# Reshaping a nanobody against a bacterial DUF1330 protein

The target, a bacterial DUF1330 domain-containing protein: MDKAVYFISGHLDLTAQEFEQHYAPAIDQALRNQAGFVIGDASGADKLAQDYLFGKSNAVTVYHMFDTPRNNPGFPTQSGFTSDNQRDKQMTADSTCDIAWVRPGREKSGTARSLARRGGGFNV

The starting nanobody: QLQLVESGGGLVQAGGSMRLSCAASRNVTSGWTGWHRQAPGKQRELVAKIGTRYIYYADSVKGRFTISRDNTKNTVYLQMNSLKVEDTAVYYCAAGVTPPFDAYWGQGTQVTVSS

Computed backbone of the complex, before any changes:
Amino acid sequence: MDKAVYFISGHLDLTAQEFEQHYAPAIDQALRNQAGFVIGDASGADKLAQDYLFGKSNAVTVYHMFDTPRNNPGFPTQSGFTSDNQRDKQMTADSTCDIAWVRPGREKSGTARSLARRGGGFNV
Amino acid sequence: QLQLVESGGGLVQAGGSMRLSCAASRNVTSGWTGWHRQAPGKQRELVAKIGTRYIYYADSVKGRFTISRDNTKNTVYLQMNSLKVEDTAVYYCAAGVTPPFDAYWGQGTQVTVSS
């Protein structure tokens, strides 16, 4: 069967503590299963995930708009998108499941919208 | 496609130094390149990885090994100082420069550290 590929997404202001609590365990499980990862280039969750994965996995692609990513430690990139929505749809299409956390009270965030696109719940 | 060719391995006495080179058939500066090693009976492990912004070293080699890249020669180096017997392994160059997730790998070069 095809290897799982996780779309990591989350809040732009995610803290390191929130990352350790809500992201690191799920990422560690995905690493044990040799999963791939697709991640954006934003601050917060994206950057924390990029930094966490750089010494742990080669199977990561960073998606961004414009000429260069805002953040990327050195993973291969996919670009050429004309909108955030186009990029995020491609990331959903290039992945099989999500790692994301919607902070209570943020049910209208971009993170929640991305989870809804695949039809999954919140707070994985 | 991308070909990676390692060189510089061989026999060295403990405490000595050795430099590995990895020549890439084309530009690899848009992603990461790095060195992995596999000792007999062990799983392949990441030794050092250089990206567009960050460098990573395994704890077992920090302070002793230095990874560098010469972009004009499409070559990545691993300078290994203060070598120990446990550094004995086949060293593989690897690179990830384009999606999707598969890395390109070299054939490996043997490093043997004698006591």
């Amino acid at each position: 069967m095809d290897k799982a590929v996780y779309f990591i997404s989350g809040h732009l202001d995610l803290t390191a503590q929130e990352f350790e609590q809500h992201y690191a365990p799920a990422i560690d499980q995905a690493l044990r299963n040799q999963a791939g990862f697709v991640i954006g280039d934003a601050s917060g969750a994206d950057k924390l995930a990029q930094d966490y994965l750089f010494g742990k996995s080669n199977a990561v692609t960073v998606y961004h708009m414009f000429d260069t990513p805002r953040n990327n430690p050195g993973f291969p990139t996919q670009s050429g998108f004309t909108s955030d929505n186009q990029r995020d749809k491609q990331m959903t299409a290039d992945s099989t499941c999500d790692i994301a956390w919607v902070r209570p009270g943020r049910e209208k965030s971009g993170t929640a919208r991305s989870l809804a696109r695949r039809g999954g719940g919140f707070n994985v | 496609q991308l070909q990676l060719v390692e060189s510089g391995g061989g026999l060295v006495q403990a405490g000595g130094s050795m430099r590995l080179s990895c020549a890439a058939s084309r530009n690899v500066t848009s992603g990461w390149t790095g060195w992995h090693r596999q000792a007999p009976g062990k799983q392949r492990e990441l030794v050092a990885k250089i990206g567009t912004r960050y460098i990573y070293y395994a704890d077992s080699v920090k302070g002793r090994f230095t990874i560098s890249r010469d972009n004009t020669k499409n070559t990545v180096y691993l300078q290994m100082n203060s070598l120990k017997v446990e550094d004995t392994a086949v060293y593989y160059c690897a690179a990830g420069v384009t999606p999707p997730f598969d890395a390109y790998w070299g054939q490996g070069t043997q490093v043997t550290v004698s006591s």

The site spans a target helix carrying Asp51 and Phe54, loops around Asn58 and Pro73, and strands bearing Val38 and Thr61. The binder's CDR2 meets the helix and hydrogen-bonds to the Pro73 backbone, CDR1 lies against the loops, and CDR3 reaches the strands. Numbering is sequential along each chain, with no antibody scheme.

All structures and binding outcomes here are computational estimates, and none has been measured. Each candidate makes its swaps in the current lead, the best binder so far.

## 1. Phe101Leu

What verdict would you give Phe101Leu, which replaces a ring resting on target Val5, Val38, Ala59 and Val60?

Very unfavourable: predicted binding drops sharply, and no reliable pose emerges. Leucine is also hydrophobic, so that property alone seems insufficient here.

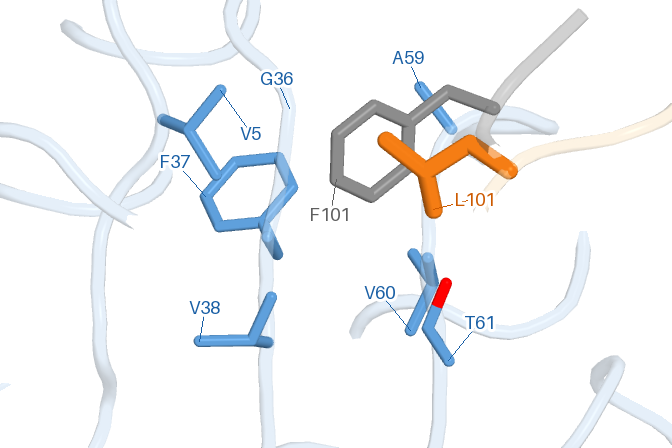
Phe101Leu, with the old side chain gray, the new one orange, and target residues including Val5, Val38 and Val60 blue. Dashes in these pictures mark polar contacts in a single prediction; the text follows the consensus of the predictions, so the two can differ.

## 2. Thr52Ser and Pro99Gly

Binder Thr52 bonds backbone to backbone with target Pro73 and touches Gly74, while binder Pro99 lies against target Thr61 and Thr77. Is the Thr52Ser, Pro99Gly variant stronger or weaker than the current lead?

Neither: it is predicted to be about on par, and is not kept. Serine preserves the backbone bond, while glycine only grazes Thr61. New packing by binder Trp32 and Pro100 may offset the losses.

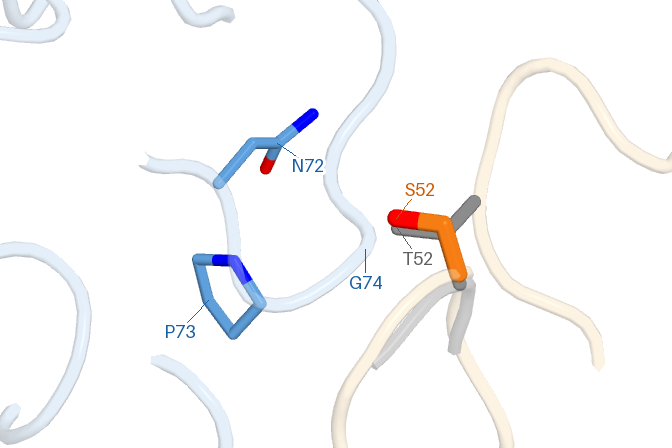
Thr52Ser beside target Asn72, Pro73 and Gly74.

## 3. Thr98Val

Should I expect Thr98Val, at a position that just brushes target Pro76, to boost binding?

No, expect a steep decline, with no dependable pose. Valine is similar in shape but lacks the hydroxyl, which may help organise CDR3.

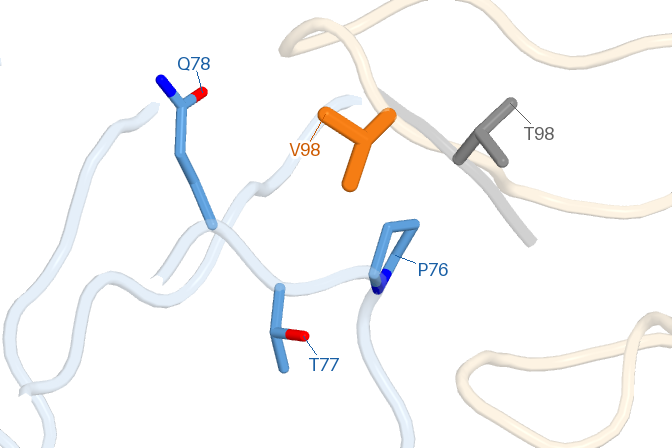
Thr98Val near target Pro76, Thr77 and Gln78.

## 4. Gly96Ala and Phe101Lys

Binder Gly96 hardly reaches target Pro76, and binder Phe101 covers the patch around target Val38. Is the interaction likely to be reinforced by Gly96Ala with Phe101Lys?

No, it is predicted to be badly undermined, leaving no convincing complex. Either the added methyl or the new charge could be responsible.

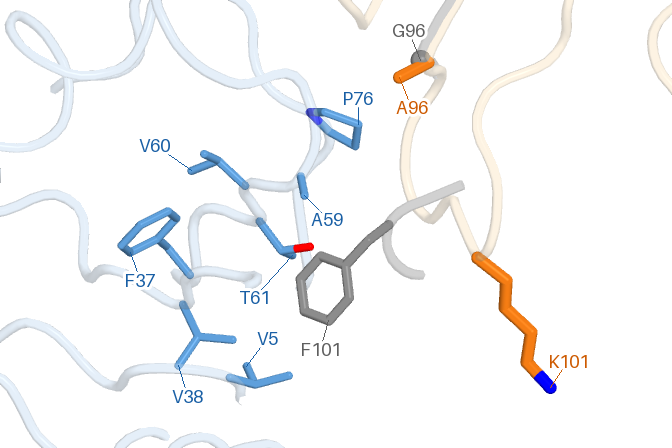
Gly96Ala and Phe101Lys overlaid on the earlier pose, with target Val38, Val60 and Pro76.

## 5. Val28Thr and Tyr54Val

Binder Val28 makes no lasting target contact. Binder Tyr54 hydrogen-bonds to target Lys47, Asp51 and the Pro73 backbone, and leans on Asp51, Phe54 and Pro73. What verdict would you give Val28Thr with Tyr54Val?

Favourable: computed binding goes up, and this becomes the current lead. Valine gives up the side-chain hydrogen bonds but keeps the backbone bond and the packing against Phe54 and Pro73. Binder Trp32 gains contact with target Phe54 and Gly74. Removing the ring may let the loops settle better, though neither swap is tested alone.

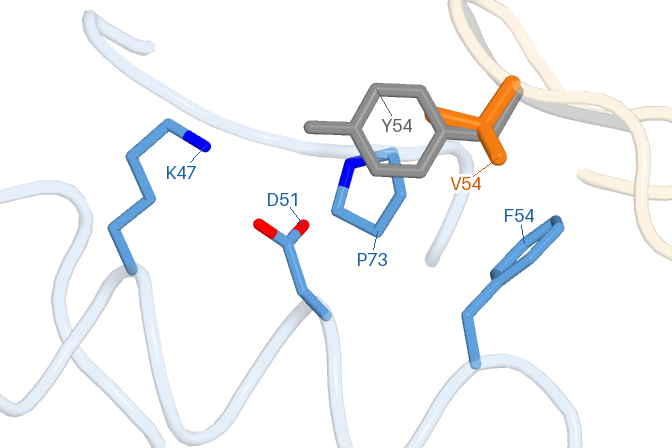
Tyr54Val among target Lys47, Asp51, Phe54 and Pro73.

## 6. Gly51Gln and Arg53Leu

Binder Gly51 skims target Phe54, Pro73 and Gly74. Binder Arg53 sits near target Lys47's like charge, forms a salt bridge with Asp51, and bonds to the Asn72 and Pro73 backbone. Do Gly51Gln and Arg53Leu make a stronger or weaker binder?

Much weaker, by prediction, with no settled pose. Glutamine may crowd a tight spot, and leucine cannot supply arginine's polar side-chain contacts.

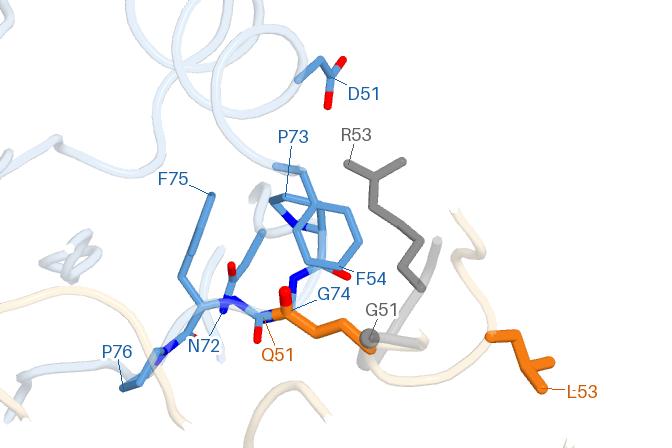
Gly51Gln and Arg53Leu overlaid on the earlier pose, with target Asp51, Asn72 and Pro73.

## 7. Gly96Ala

Should I expect Gly96Ala alone, at the fringe of target Pro76, to boost binding?

No, expect a large decline and no reliable pose. This swap could by itself account for candidate 4. The base of CDR3 may need glycine's small size or backbone freedom.

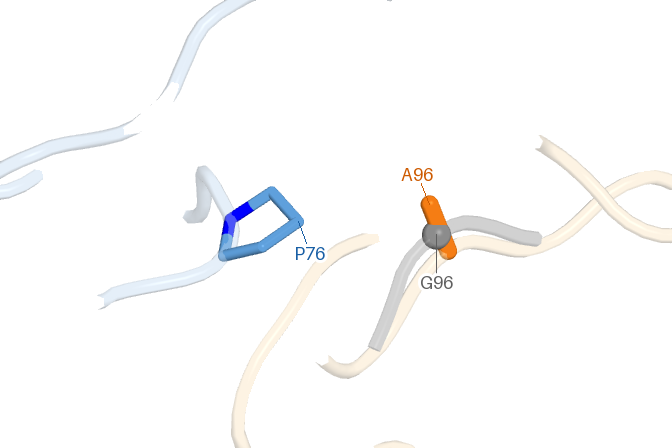
Gly96Ala near target Pro76.

## 8. Thr52Pro

Binder Thr52 now bonds to the backbone of target Asn72 and Pro73 and rests on Gly74. Is Thr52Pro likely to reinforce the interaction?

No, the modelled interaction is severely undermined, and its geometry is uncertain. Unlike threonine or serine, proline lacks a backbone NH and restricts the chain, which probably disrupts the pairing with Pro73.

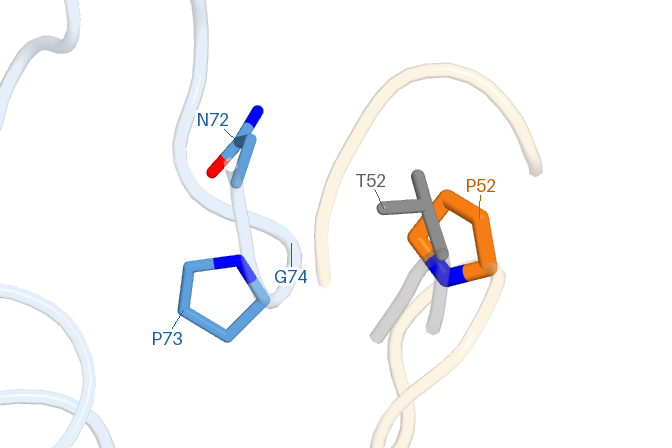
Thr52Pro overlaid on the earlier pose, with target Asn72, Pro73 and Gly74.

## 9. Ile50Trp

What is the verdict on Ile50Trp, where the isoleucine has only glancing contact with target Phe54?

Unfavourable: predicted binding goes down. Tryptophan engages Phe54 no better, and binder Pro99 loses its contact with target Thr77, suggesting that the bulk acts indirectly.

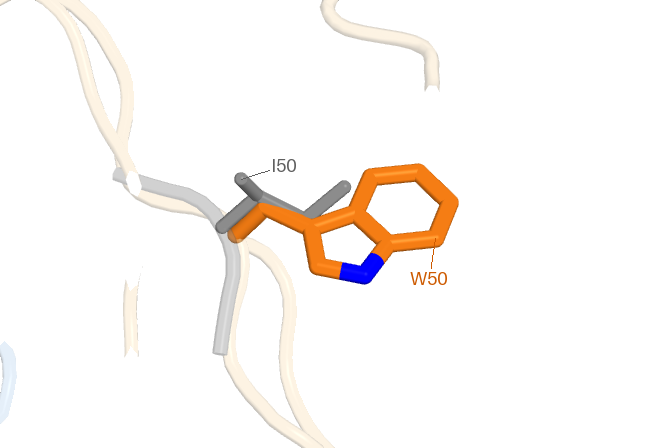
Ile50Trp, with no target residue close enough to draw.

## 10. Val54Arg and Phe101Arg

Binder Val54 meets target Phe54 and Pro73, while binder Phe101 covers target Val5, Gly36 to Val38, Ala59 and Val60. Is the Val54Arg, Phe101Arg variant stronger or weaker?

Stronger in the prediction, so both swaps enter the current lead. Binder Arg54 keeps valine's contacts and adds a salt bridge to target Asp51, whereas binder Arg101 merely brushes target Asn58 and Ala59. Binder Arg53 gains bonds to the backbone of target Pro69 and Arg70, and binder Thr52 loses its bond to target Asn72. The new polar contacts may outweigh the lost packing, but the credit belongs to the pair.

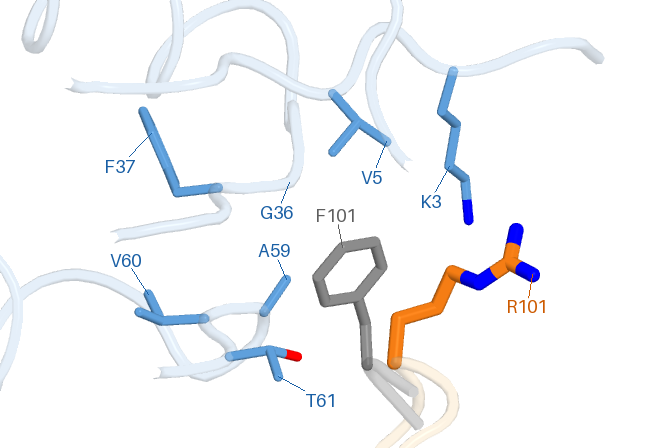
Phe101Arg with target residues including Val5, Phe37, Ala59 and Val60.

## 11. Ser30Trp and Lys49Tyr

Binder Ser30 grazes target Phe75 and Pro76. Binder Lys49 lies on target Phe54 and hydrogen-bonds to Asn58 and the backbone of Phe54 and Ser57. Should I expect a boost from Ser30Trp with Lys49Tyr?

No, expect far poorer binding, without a trustworthy pose. Tyrosine probably cannot reproduce lysine's hydrogen bonds, and tryptophan may add crowding.

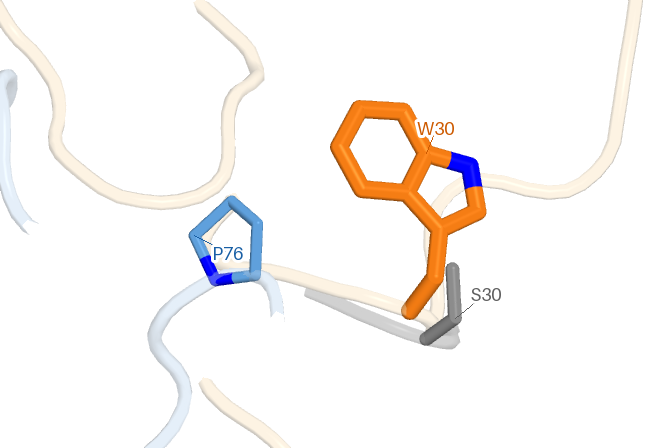
Ser30Trp overlaid on the earlier pose, near target Pro76.

## 12. Gly31Leu and Arg54Lys

Binder Gly31 lightly touches target Gly74 to Pro76, and binder Arg54 pairs with target Asp51. Are Gly31Leu and Arg54Lys likely to reinforce the interaction?

No, it is predicted to suffer greatly, with no clear pose. Lysine keeps the charge, making crowding by leucine a plausible cause, though lysine's shorter reach could also matter.

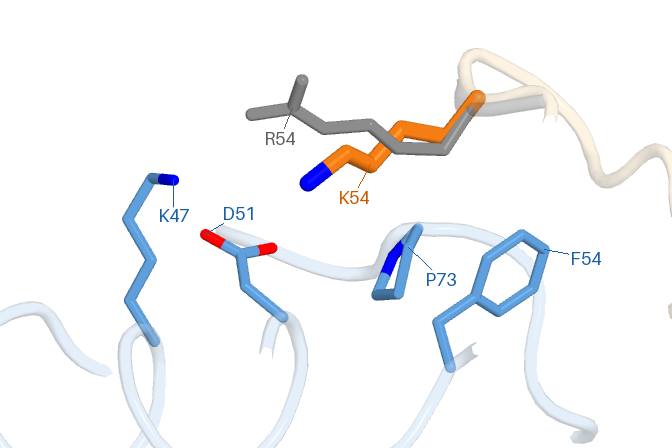
Arg54Lys overlaid on the earlier pose, with target Asp51, Phe54 and Pro73.

## 13. Gly51Met and Thr98Ile

Binder Gly51 and Thr98 only skim the target, around Pro73 and Pro76 respectively. What verdict would you give Gly51Met with Thr98Ile?

Strongly unfavourable: computed binding plunges, and the binder cannot be placed reliably. Bulk at 51 and a missing hydroxyl at 98 echo earlier candidates, and either might be the cause.

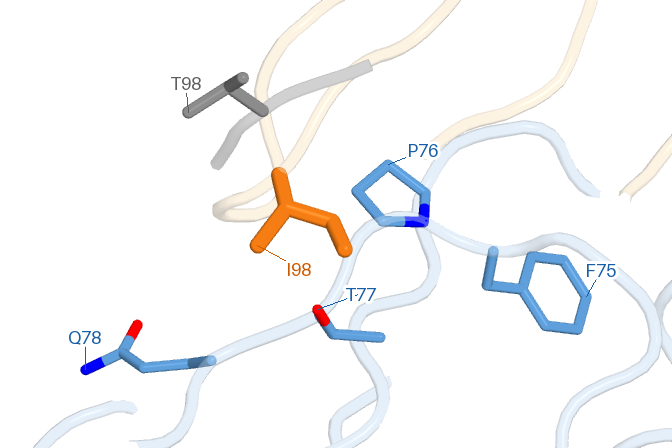
Thr98Ile overlaid on the earlier pose, beside target Phe75 to Gln78.

## 14. Arg54Tyr

Binder Arg54 contacts target Phe54 and Pro73 as well as bridging to Asp51. Is the Arg54Tyr variant stronger or weaker than the current lead?

Far weaker, as modelled. Tyrosine retains the packing and backbone bond but offers Asp51 a neutral hydrogen bond in place of the salt bridge. Charge probably matters, and candidate 5 suggests that the ring may also fit awkwardly.

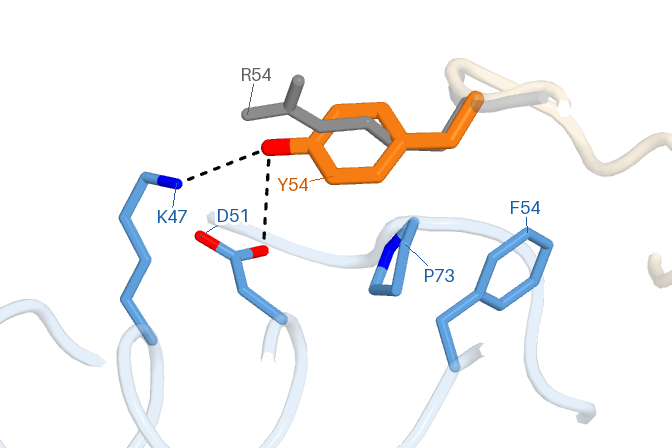
Arg54Tyr among target Lys47, Asp51, Phe54 and Pro73.

## 15. Pro100Leu

Should I expect Pro100Leu, at a position with no consistent target contact, to boost binding?

Yes, a large boost is predicted, and the swap joins the current lead. Leucine's backbone hydrogen-bonds to target Thr61, and the residue nestles against target Asp94. Replacing proline frees a backbone NH and lengthens the side chain, which plausibly enables both contacts.

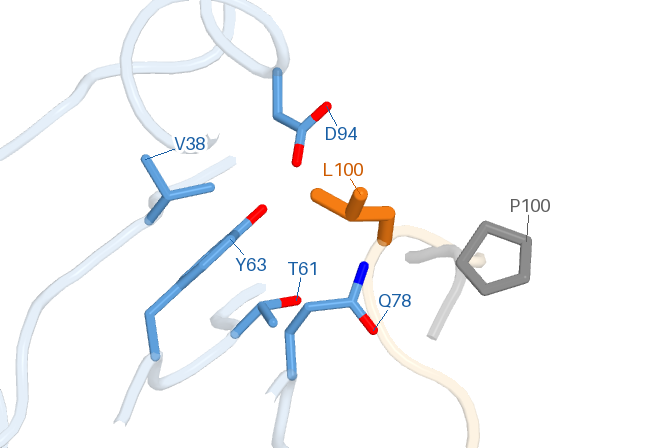
Pro100Leu with target Val38, Thr61, Tyr63, Gln78 and Asp94.

## 16. Trp32Gln and Thr98Phe

Binder Trp32 lies against target Asn58, Gly74 and Phe75 and bonds to the Gly74 backbone, while binder Thr98 brushes target Pro76. Is the interaction likely to be reinforced by Trp32Gln with Thr98Phe?

No, it is predicted to be heavily undermined, with no credible pose. Losing the broad indole surface could explain this, as could another hydrophobic replacement at 98.

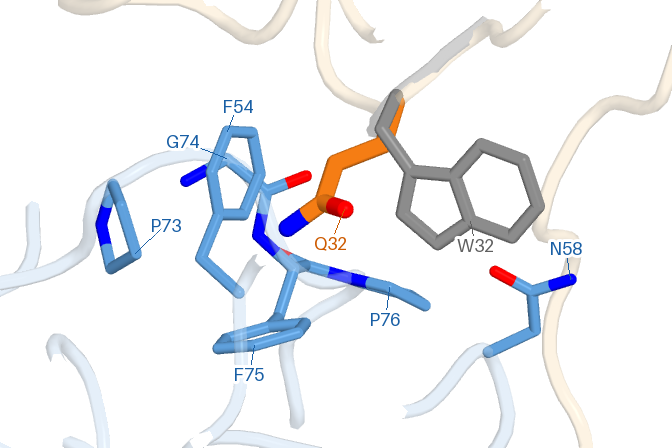
Trp32Gln overlaid on the earlier pose, with target Asn58, Gly74 and Phe75.

## 17. Ile50Pro and Arg53Asn

Binder Ile50 scarcely meets target Phe54, while binder Arg53 bonds to the backbone of target Pro69, Arg70 and Pro73. What verdict suits Ile50Pro with Arg53Asn?

Very unfavourable: predicted binding falls steeply, and the pose is unresolved. Proline may distort the start of CDR2, and asparagine is probably too short to match arginine's reach.

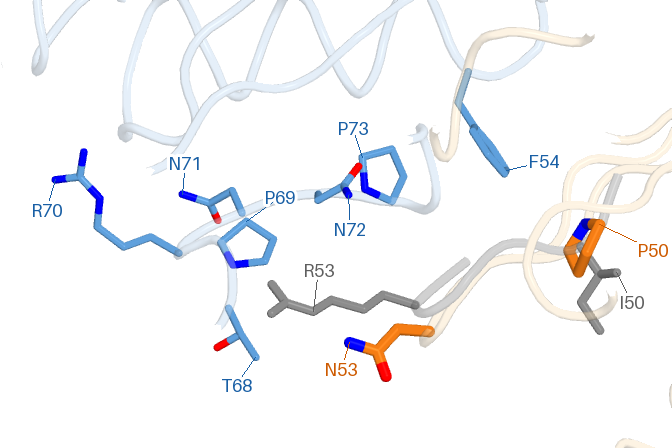
Ile50Pro and Arg53Asn overlaid on the earlier pose, with target Phe54, Pro69, Arg70 and Pro73.

## 18. Ile55Leu and Asp102Ile

Binder Ile55 grazes target Phe54, and binder Asp102 has no persistent target partner. Is the Ile55Leu, Asp102Ile variant stronger or weaker?

Much weaker in the prediction, with no dependable pose. The contacts do not explain this result.

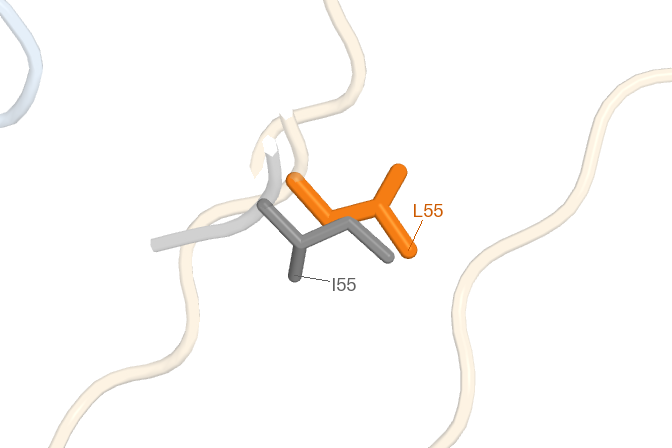
Ile55Leu, with no target residue near enough to show.

## 19. Lys49Val and Ala103Trp

Binder Lys49 bonds to target Phe54, Ser57 and Asn58, and binder Ala103 just reaches Asn58. Should I expect Lys49Val with Ala103Trp to boost binding?

No, expect a major decline and no well-defined complex. Valine cannot make lysine's side-chain bonds, and tryptophan may crowd the same region.

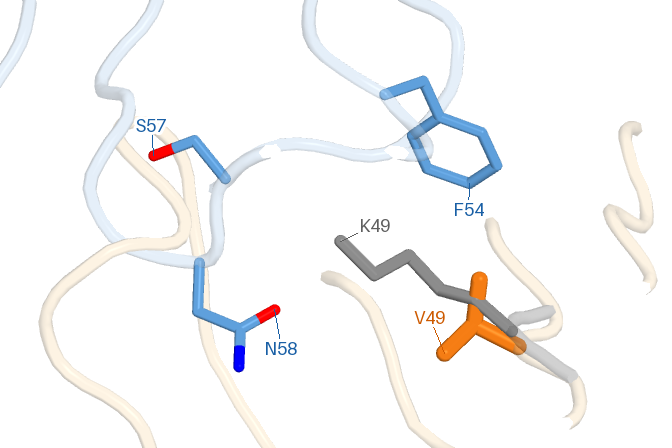
Lys49Val overlaid on the earlier pose, with target Phe54, Ser57 and Asn58.

## What does this target want from a binder?

The best design is candidate 15, which carries Val28Thr, Tyr54Arg, Pro100Leu and Phe101Arg and is predicted to bind far better than the start, with a confidently modelled interface.

Its sequence: QLQLVESGGGLVQAGGSMRLSCAASRNTTSGWTGWHRQAPGKQRELVAKIGTRRIYYADSVKGRFTISRDNTKNTVYLQMNSLKVEDTAVYYCAAGVTPLRDAYWGQGTQVTVSS

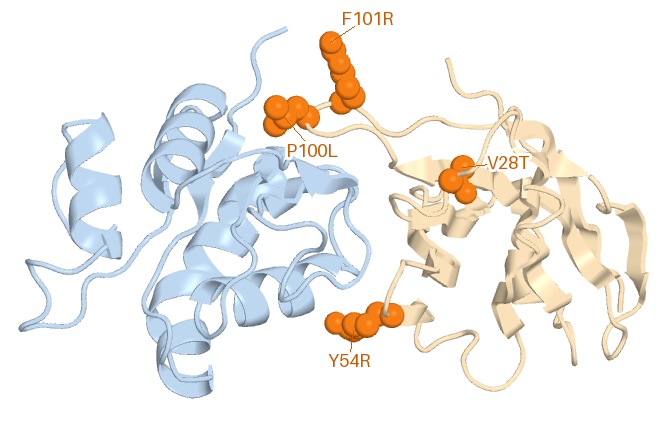
The final complex, with the target pale blue, the binder pale orange and side chains that differ from the start as orange spheres.

The predictions favour a CDR2 whose backbone at 52 to 54 pairs with target Pro73, supported by long, positive side chains. Binder Lys49 bonds around target Asn58, binder Arg53 reaches the backbone of target Pro69 and Arg70, and binder Arg54 pairs with target Asp51. The broad ring of binder Trp32 covers target Gly74 and Phe75. Of these side chains, only Arg54 is tested by a lone swap.

In CDR3, they favour leucine over proline at binder position 100, engaging target Thr61 and Asp94. The ring at binder 101 can give way to arginine when Arg54 arrives with it, although leucine alone fares badly there.

On the binder, the predictions argue against proline at 52, tyrosine at 54, tryptophan at 50, alanine at 96 and hydrophobic replacements for Thr98. Paired swaps also caution against enlarging Gly31 or Gly51. Light contact with this target is no guarantee that a position is free to change.